User: The target is a YCII-related domain-containing protein from Azospirillum baldaniorum, possibly just one domain of it. Where does my nanobody sit on it?

Target sequence: MIWAIWCKDSGRAAAIRSQFGKDHSAYLTASPLPILMAGPLTGDDGEGSAGSLILVEADSRGAVEAFVSGDPFAVHGVWESFEVQAFRMSRKNL

Starting nanobody: DVQLVESGGGLVQPGGSLRLSCAASESTIRRYNIAWYRQGPGEQRELVAVIYIGGITEYADSVKGRFTISRDNAKNMVYLLMSNLRPEDTAVYYCNRSTNGPWGQGTQVTVSS

In silico complex, binder last:
């Protein structure tokens, strides 16, 4: 099953996101869950960072929540919160 | 939307201990950074402790070594264990998401002989 993950940056993110960026990238690269896409959420002009959007395959919501909670961005408070929702890909144009 | 309710405050003597509780209205606490704040009489609200989504904790210097924040995701609870309490710890204590979302009523802690 595919799951959509919406992570919101904390008020501290602007100060520390670059500090943990390599660790975050390594975490995603080593992911035991297949990642279909991932990237930062930005302002309306495509600049800055407001959070992250990640699509993964996993067997349960619990597996997704455990995966997100282990991310260096979750561990070090770059993200303030996350939401998880089951997703069905009815259209793909990339 | 997460609703957080503080409890466990009271009157305690200097050197005493108290455990505050932060109950969430829904099983969502694991998806947020959660922090305790306090506000003394005539003072601004200050950060006391934070527990991040991944479980790392941070403390204000004034409470480091005396206070412990913890989270029980299964019970949807966050706790603040306060030890070796001092009169300057007297305040209303609030738990909140680290985004400074809506504030609850808080719980009063009074440290007095």
């Amino acid at each position: 099953m595919i799951w959509a993950i919406w992570c919101k940056d904390s008020g501290r993110a602007a100060a520390i996101r670059s500090q943990f960026g390599k660790d975050h990238s390594a975490y995603l690269t080593a992911s035991p869950l297949p990642i279909l896409m991932a990237g930062p959420l930005t302002g309306d002009d495509g600049e800055g960072s407001a959070g992250s959007l990640i699509l993964v395959e996993a067997d349960s919501r619990g597996a997704v929540e455990a995966f997100v909670s282990g991310d260096p961005f979750a561990v070090h408070g770059v993200w303030e919160s996350f939401e998880v929702q089951a997703f069905r890909m009815s259209r793909k144009n990339l | 939307d997460v609703q957080l309710v503080e409890s466990g405050g009271g009157l305690v003597q200097p050197g005493g201990s108290l455990r505050l509780s932060c109950a969430a209205s829904e099983s969502t606490i694991r998806r947020y950074n959660i922090a305790w704040y306090r506000q003394g009489p005539g003072e601004q609200r200050e950060l006391v402790a934070v527990i991040y989504i991944g479980g790392i904790t941070e403390y204000a210097d004034s409470v480091k070594g005396r206070f412990t924040i913890s989270r029980d995701n299964a019970k949807n609870m966050v706790y603040l264990l306060m030890s070796n309490l001092r009169p300057e710890d007297t305040a209303v204590y609030y738990c909140n998401r680290s985004t400074n979302g809506p504030w609850g009523q808080g719980t009063q802690v009074t440290v007095s002989s």

Model: The site spans helical residues from E65 to H76, loop residues G77 and W79, and a strand from E80 to E83. Binder residues R31 and N33 form backbone hydrogen bonds with that strand, while I53 lies between strand and helix. Numbering is sequential along each chain, not an antibody scheme. All structures and binding outcomes here are computed estimates, not measurements.

User: Binder I56, in CDR2, rests against target V75. Does I56L undermine what the starting design does well?

Model: No, it is predicted to build on it, and this variant becomes the template, our best design so far. Leucine also touches V75, so the contacts don't explain the gain.

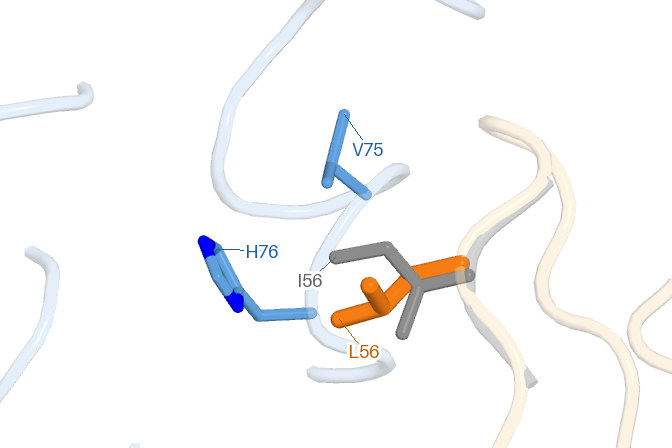
I56L near target V75 and H76, with the old side chain gray, the new one orange and target residues blue. Dashes in these pictures mark polar contacts in a single prediction; the text follows the consensus of the predictions, so the two can differ.

User: Binder N100, in CDR3, has no lasting target contact. Does N100S reduce affinity?

Model: No, predicted affinity stays about the same, and the template stands. Serine makes no lasting contact either, which probably explains the indifference.

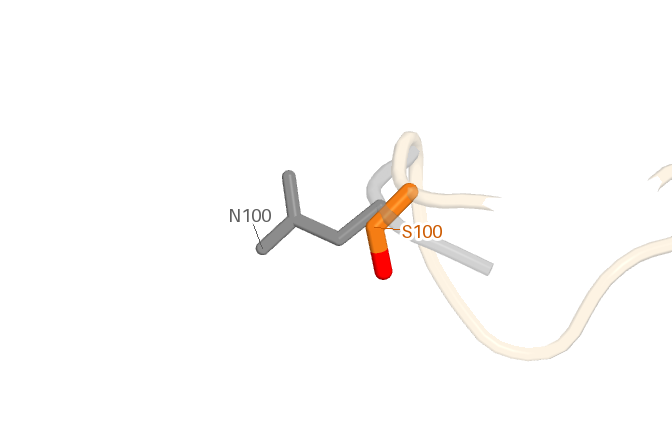
N100S, with no target residue close enough to draw.

User: Binder Y32 touches target S81, Y52 hydrogen-bonds to R12 and touches G77, and G54 shares a backbone hydrogen bond with A74. Are Y32F, Y52L and G54D together enhancing, neutral or detrimental?

Model: Strongly detrimental in the prediction, with no reliable placement on the target. Leucine cannot make tyrosine's hydrogen bond, and aspartate may crowd the backbone at A74, but the swaps can't be judged separately.

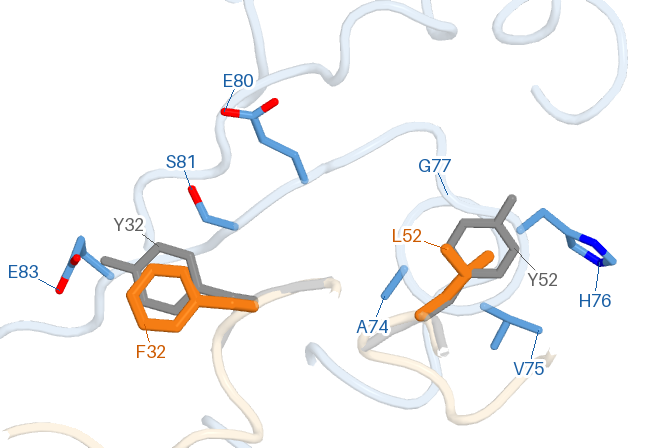
Y52L and Y32F laid onto the template's pose, near target G77, S81 and E83.

User: Give me a call on Y32F alone, at the binder's contact with target S81: keep, cut or indifferent?

Model: Indifferent; predicted binding is essentially flat, so tyrosine stays. Phenylalanine still lies against S81, suggesting the hydroxyl is dispensable. The previous loss therefore probably involves the CDR2 swaps.

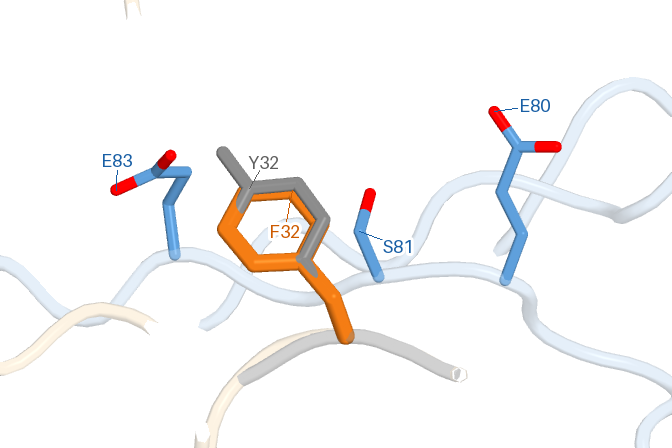
Y32F beside target E80, S81 and E83.

User: Binder Y52 meets target R12 and G77, G54 bonds to A74, and L56 touches V75. Do Y52L, G54W and L56R impair binding?

Model: Yes, predicted binding is severely impaired, and no dependable pose emerges. Tryptophan may be too bulky for such a close backbone approach, though either other swap could contribute.

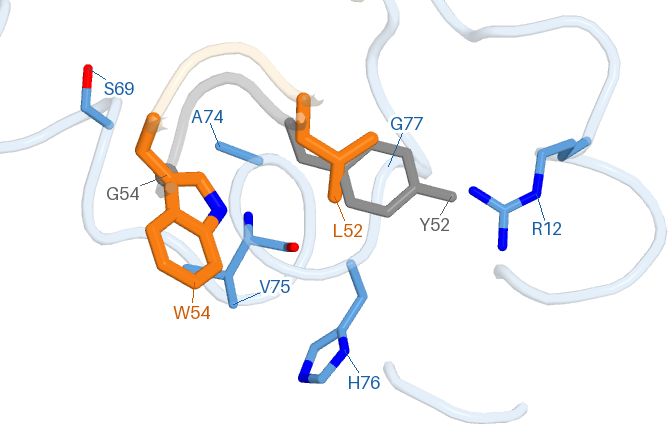
Y52L and G54W near target R12, A74, V75 and G77.

User: Binder L56 touches target V75, while I29 and N100 have no lasting contacts. Do I29L, L56G and N100S undermine the template?

Model: No, they build on it with a large predicted gain, and all three enter the new template. G56 only grazes V75, and L29 and S100 still make no lasting contact. Binder I53 now reaches W79, and Y52 lies along V75, H76 and G77. Removing the side chain at 56 may let CDR2 settle better, but I29L could matter too, and N100S, neutral alone, isn't ruled out in combination.

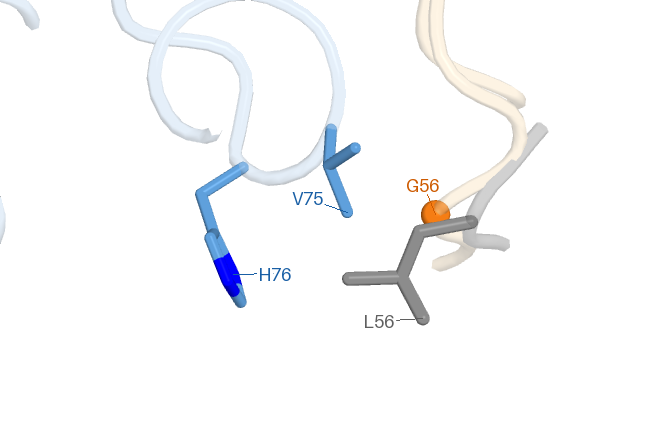
L56G beside target V75 and H76.

User: Binder R30 forms a salt bridge with target E65, Y32 touches S81, and G54 bonds to A74. Do R30Y, Y32F and G54H reduce affinity?

Model: Yes, predicted affinity falls sharply, with no trustworthy pose. Y32F was tolerated earlier, so suspicion falls on the charge removed at 30 and the bulk added at 54.

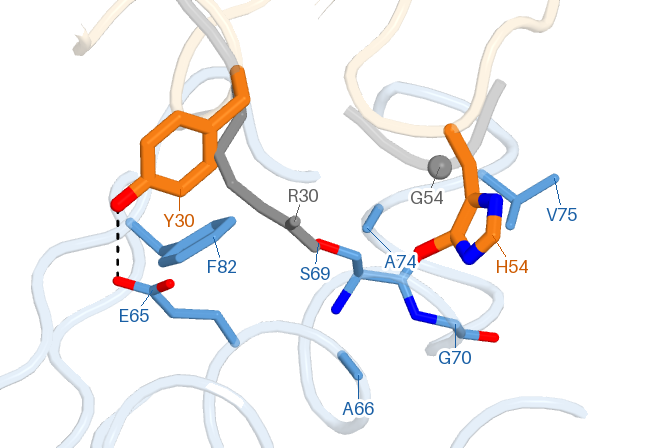
G54H and R30Y near target E65, S69 and A74.

User: Binder Y32 touches target S81, Y52 covers V75 through G77, and G56 grazes V75. How would you classify Y32N, Y52R and G56Q?

Model: As highly detrimental to predicted binding. N32 only brushes E80 and S81, and Q56 only brushes V75 and H76. R52 still touches G77 but sits near target R12, and binder G54 loses its bond to A74. Repulsion between the arginines and looser packing are both plausible causes.

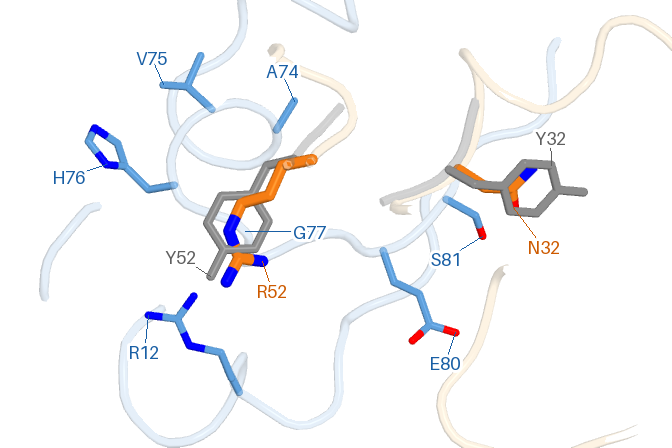
Y52R and Y32N near target R12, G77, E80 and S81.

User: Binder T99 rests on target E80, with Y52 along V75 through G77 and G56 skimming V75. Keep or cut Y52R, G56P and T99D?

Model: Cut; modelled binding is much worse. R52 touches H76 and hydrogen-bonds to the V75 backbone, but again approaches R12. P56 meets V75, while D99 leaves E80. Elsewhere, binder R31 nears target R61 and loses a hydrogen bond to F82, R30 loses its packing against E65, and I53 loses W79. The whole binder seems to shift, perhaps partly to separate like charges.

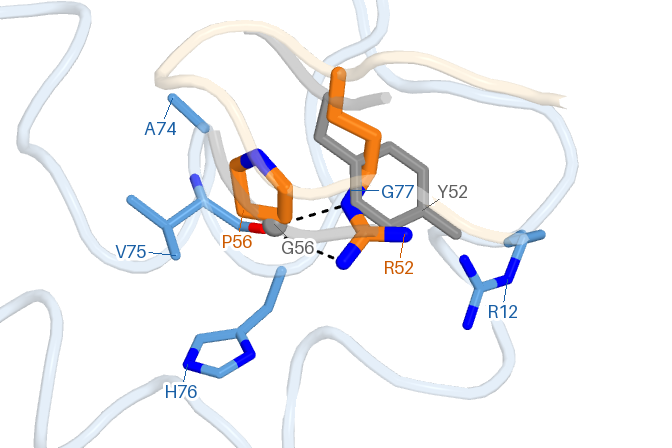
Y52R and G56P near target R12, V75 and H76.

User: Binder G54 has that backbone bond to target A74. Does G54N alone impair binding?

Model: Yes, predicted binding drops steeply, and the nanobody has no reliable placement. This swap isolates the position. Glycine probably allows a close approach or backbone bend that larger residues cannot, which could also account for the earlier losses involving 54.

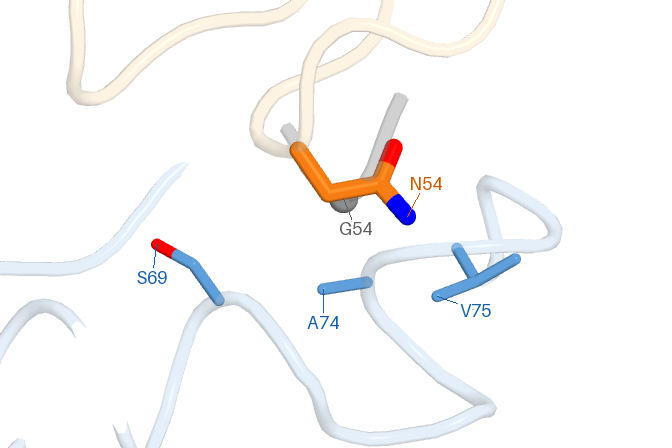
G54N beside target S69, A74 and V75.

User: Binder G56 only skims target V75. Does G56D undermine the template?

Model: Yes, heavily, according to the prediction. Aspartate makes fuller contact with V75, but binder Y52 loses V75 and H76. A charged group against valine is a poor match, and it may displace the tyrosine.

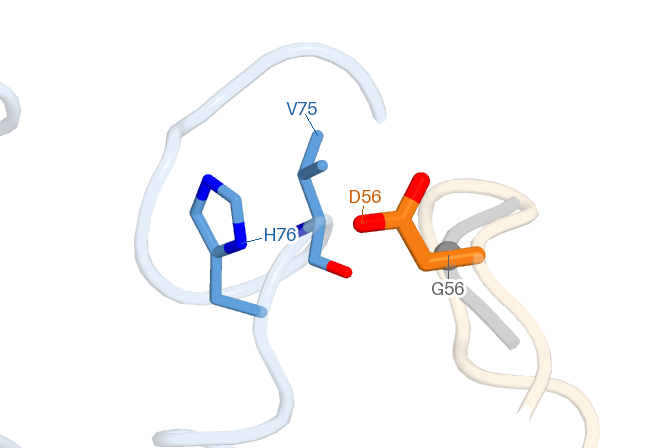
G56D beside target V75 and H76.

User: Binder I53 nestles among target S69, A74 and W79 through F82. Y32 touches S81, and G54 bonds to A74. Do Y32N, I53T and G54S reduce affinity?

Model: Yes, expected affinity is far lower, with no credible pose. Replacing G54 might suffice, though losing the ring at 32 and making 53 smaller and more polar could also hurt.

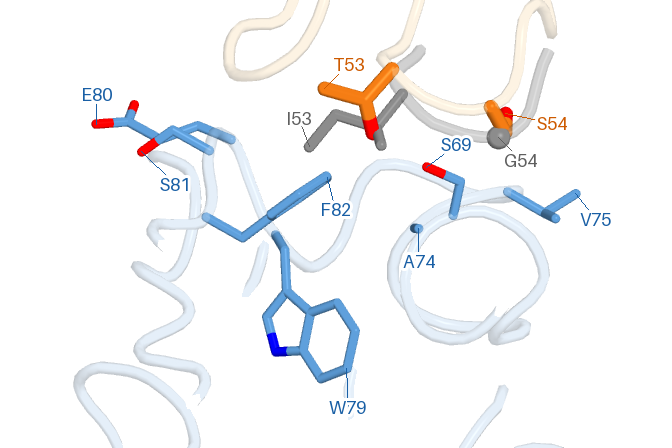
I53T and G54S near target S69, A74, W79 and F82.

User: Binder R31 hydrogen-bonds to target F82 and forms a salt bridge with E83. Y52 covers V75 through G77, and I53 bridges helix and strand. Are R31F, Y52M and I53V enhancing, neutral or detrimental?

Model: Very detrimental, as modelled. F31 touches E65 and F82 and keeps the backbone-to-backbone bond, but loses the other F82 hydrogen bond and the salt bridge. M52 loses H76, V53 reaches only A74 and F82, and binder R30 no longer nestles against E65. Lost charge pairing and thinner packing may share the blame.

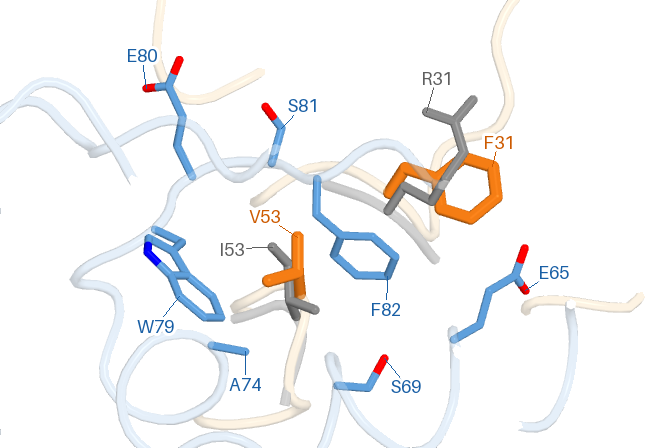
I53V and R31F near target E65, A74, F82 and E83.

User: Binder R31 holds target F82 and E83, I53 spans from S69 to the strand, and T99 touches E80. What's your call on R31P, I53L and T99V?

Model: Cut; predicted binding worsens greatly. P31 still touches F82 and bonds to it backbone to backbone, but the other hydrogen bond and the E83 salt bridge disappear. L53 loses only S69, and V99 leaves E80. Losing arginine is a plausible cause, though it isn't isolated.

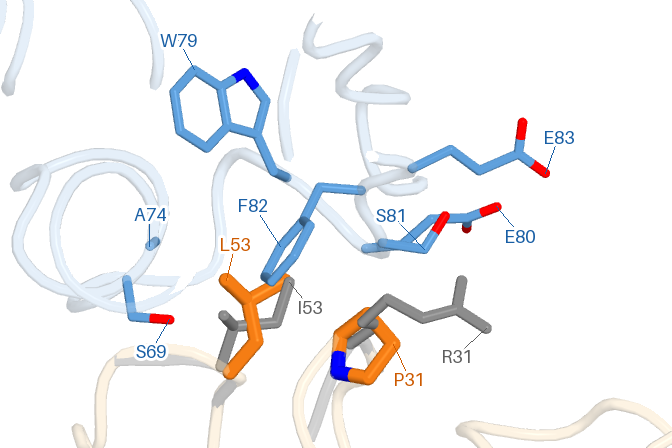
R31P and I53L near target S69, F82 and E83.

User: Does T99E alone, at the binder's contact with target E80, impair binding?

Model: No, predicted binding is left about intact, and the template keeps threonine. E99 has no lasting target contact, so touching E80 from here appears to contribute little.

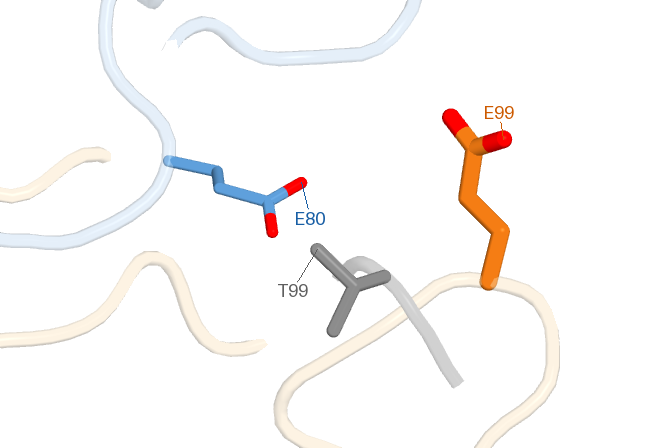
T99E near target E80.

User: Binder Y52 lies along target V75 through G77, I53 sits between helix and strand, and G56 grazes V75. Do Y52F, I53L and G56F undermine the template?

Model: Yes, the predicted loss is large, and no convincing pose remains. A ring at 56 may crowd its neighbor at 52, but without contacts or separate swaps the cause stays uncertain.

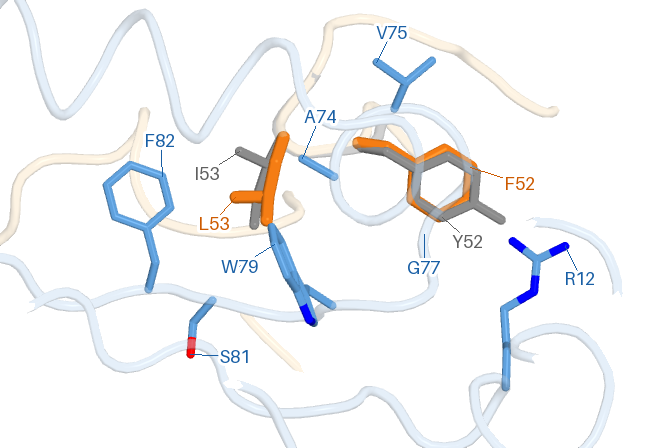
I53L and Y52F near target A74, G77, W79 and F82.

User: Which design comes out best, and what does this target want?

Model: The best carries I29L, I56G and N100S. It is predicted to bind far better than the start, with a confidently modelled interface.

Final sequence: DVQLVESGGGLVQPGGSLRLSCAASESTLRRYNIAWYRQGPGEQRELVAVIYIGGGTEYADSVKGRFTISRDNAKNMVYLLMSNLRPEDTAVYYCNRSTSGPWGQGTQVTVSS

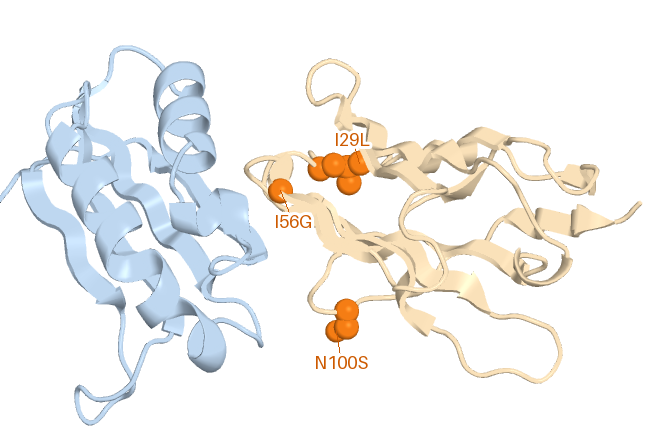
The final complex, with the target pale blue, the binder pale orange and side chains that differ from the start as orange spheres.

The predictions favor a CDR1 that pairs with the target's strand through the backbones of binder R31 and N33, with arginines at 30 and 31 facing target E65 and E83. At 32, either tyrosine or phenylalanine suits S81.

In CDR2, they favor tyrosine at 52 along target V75 through G77, and isoleucine at 53 between helix and strand. Like the arginines, these were only replaced in combinations, so their individual importance is inferred. The clearest preference is for glycine at binder 54, against the A74 backbone. Glycine at 56 is also favored, apparently leaving room for Y52. Binder positions 99 and 100 look more forgiving.

The predictions argue against a side chain at 54, aspartate at 56 and, less directly, positive charge at 52 near target R12.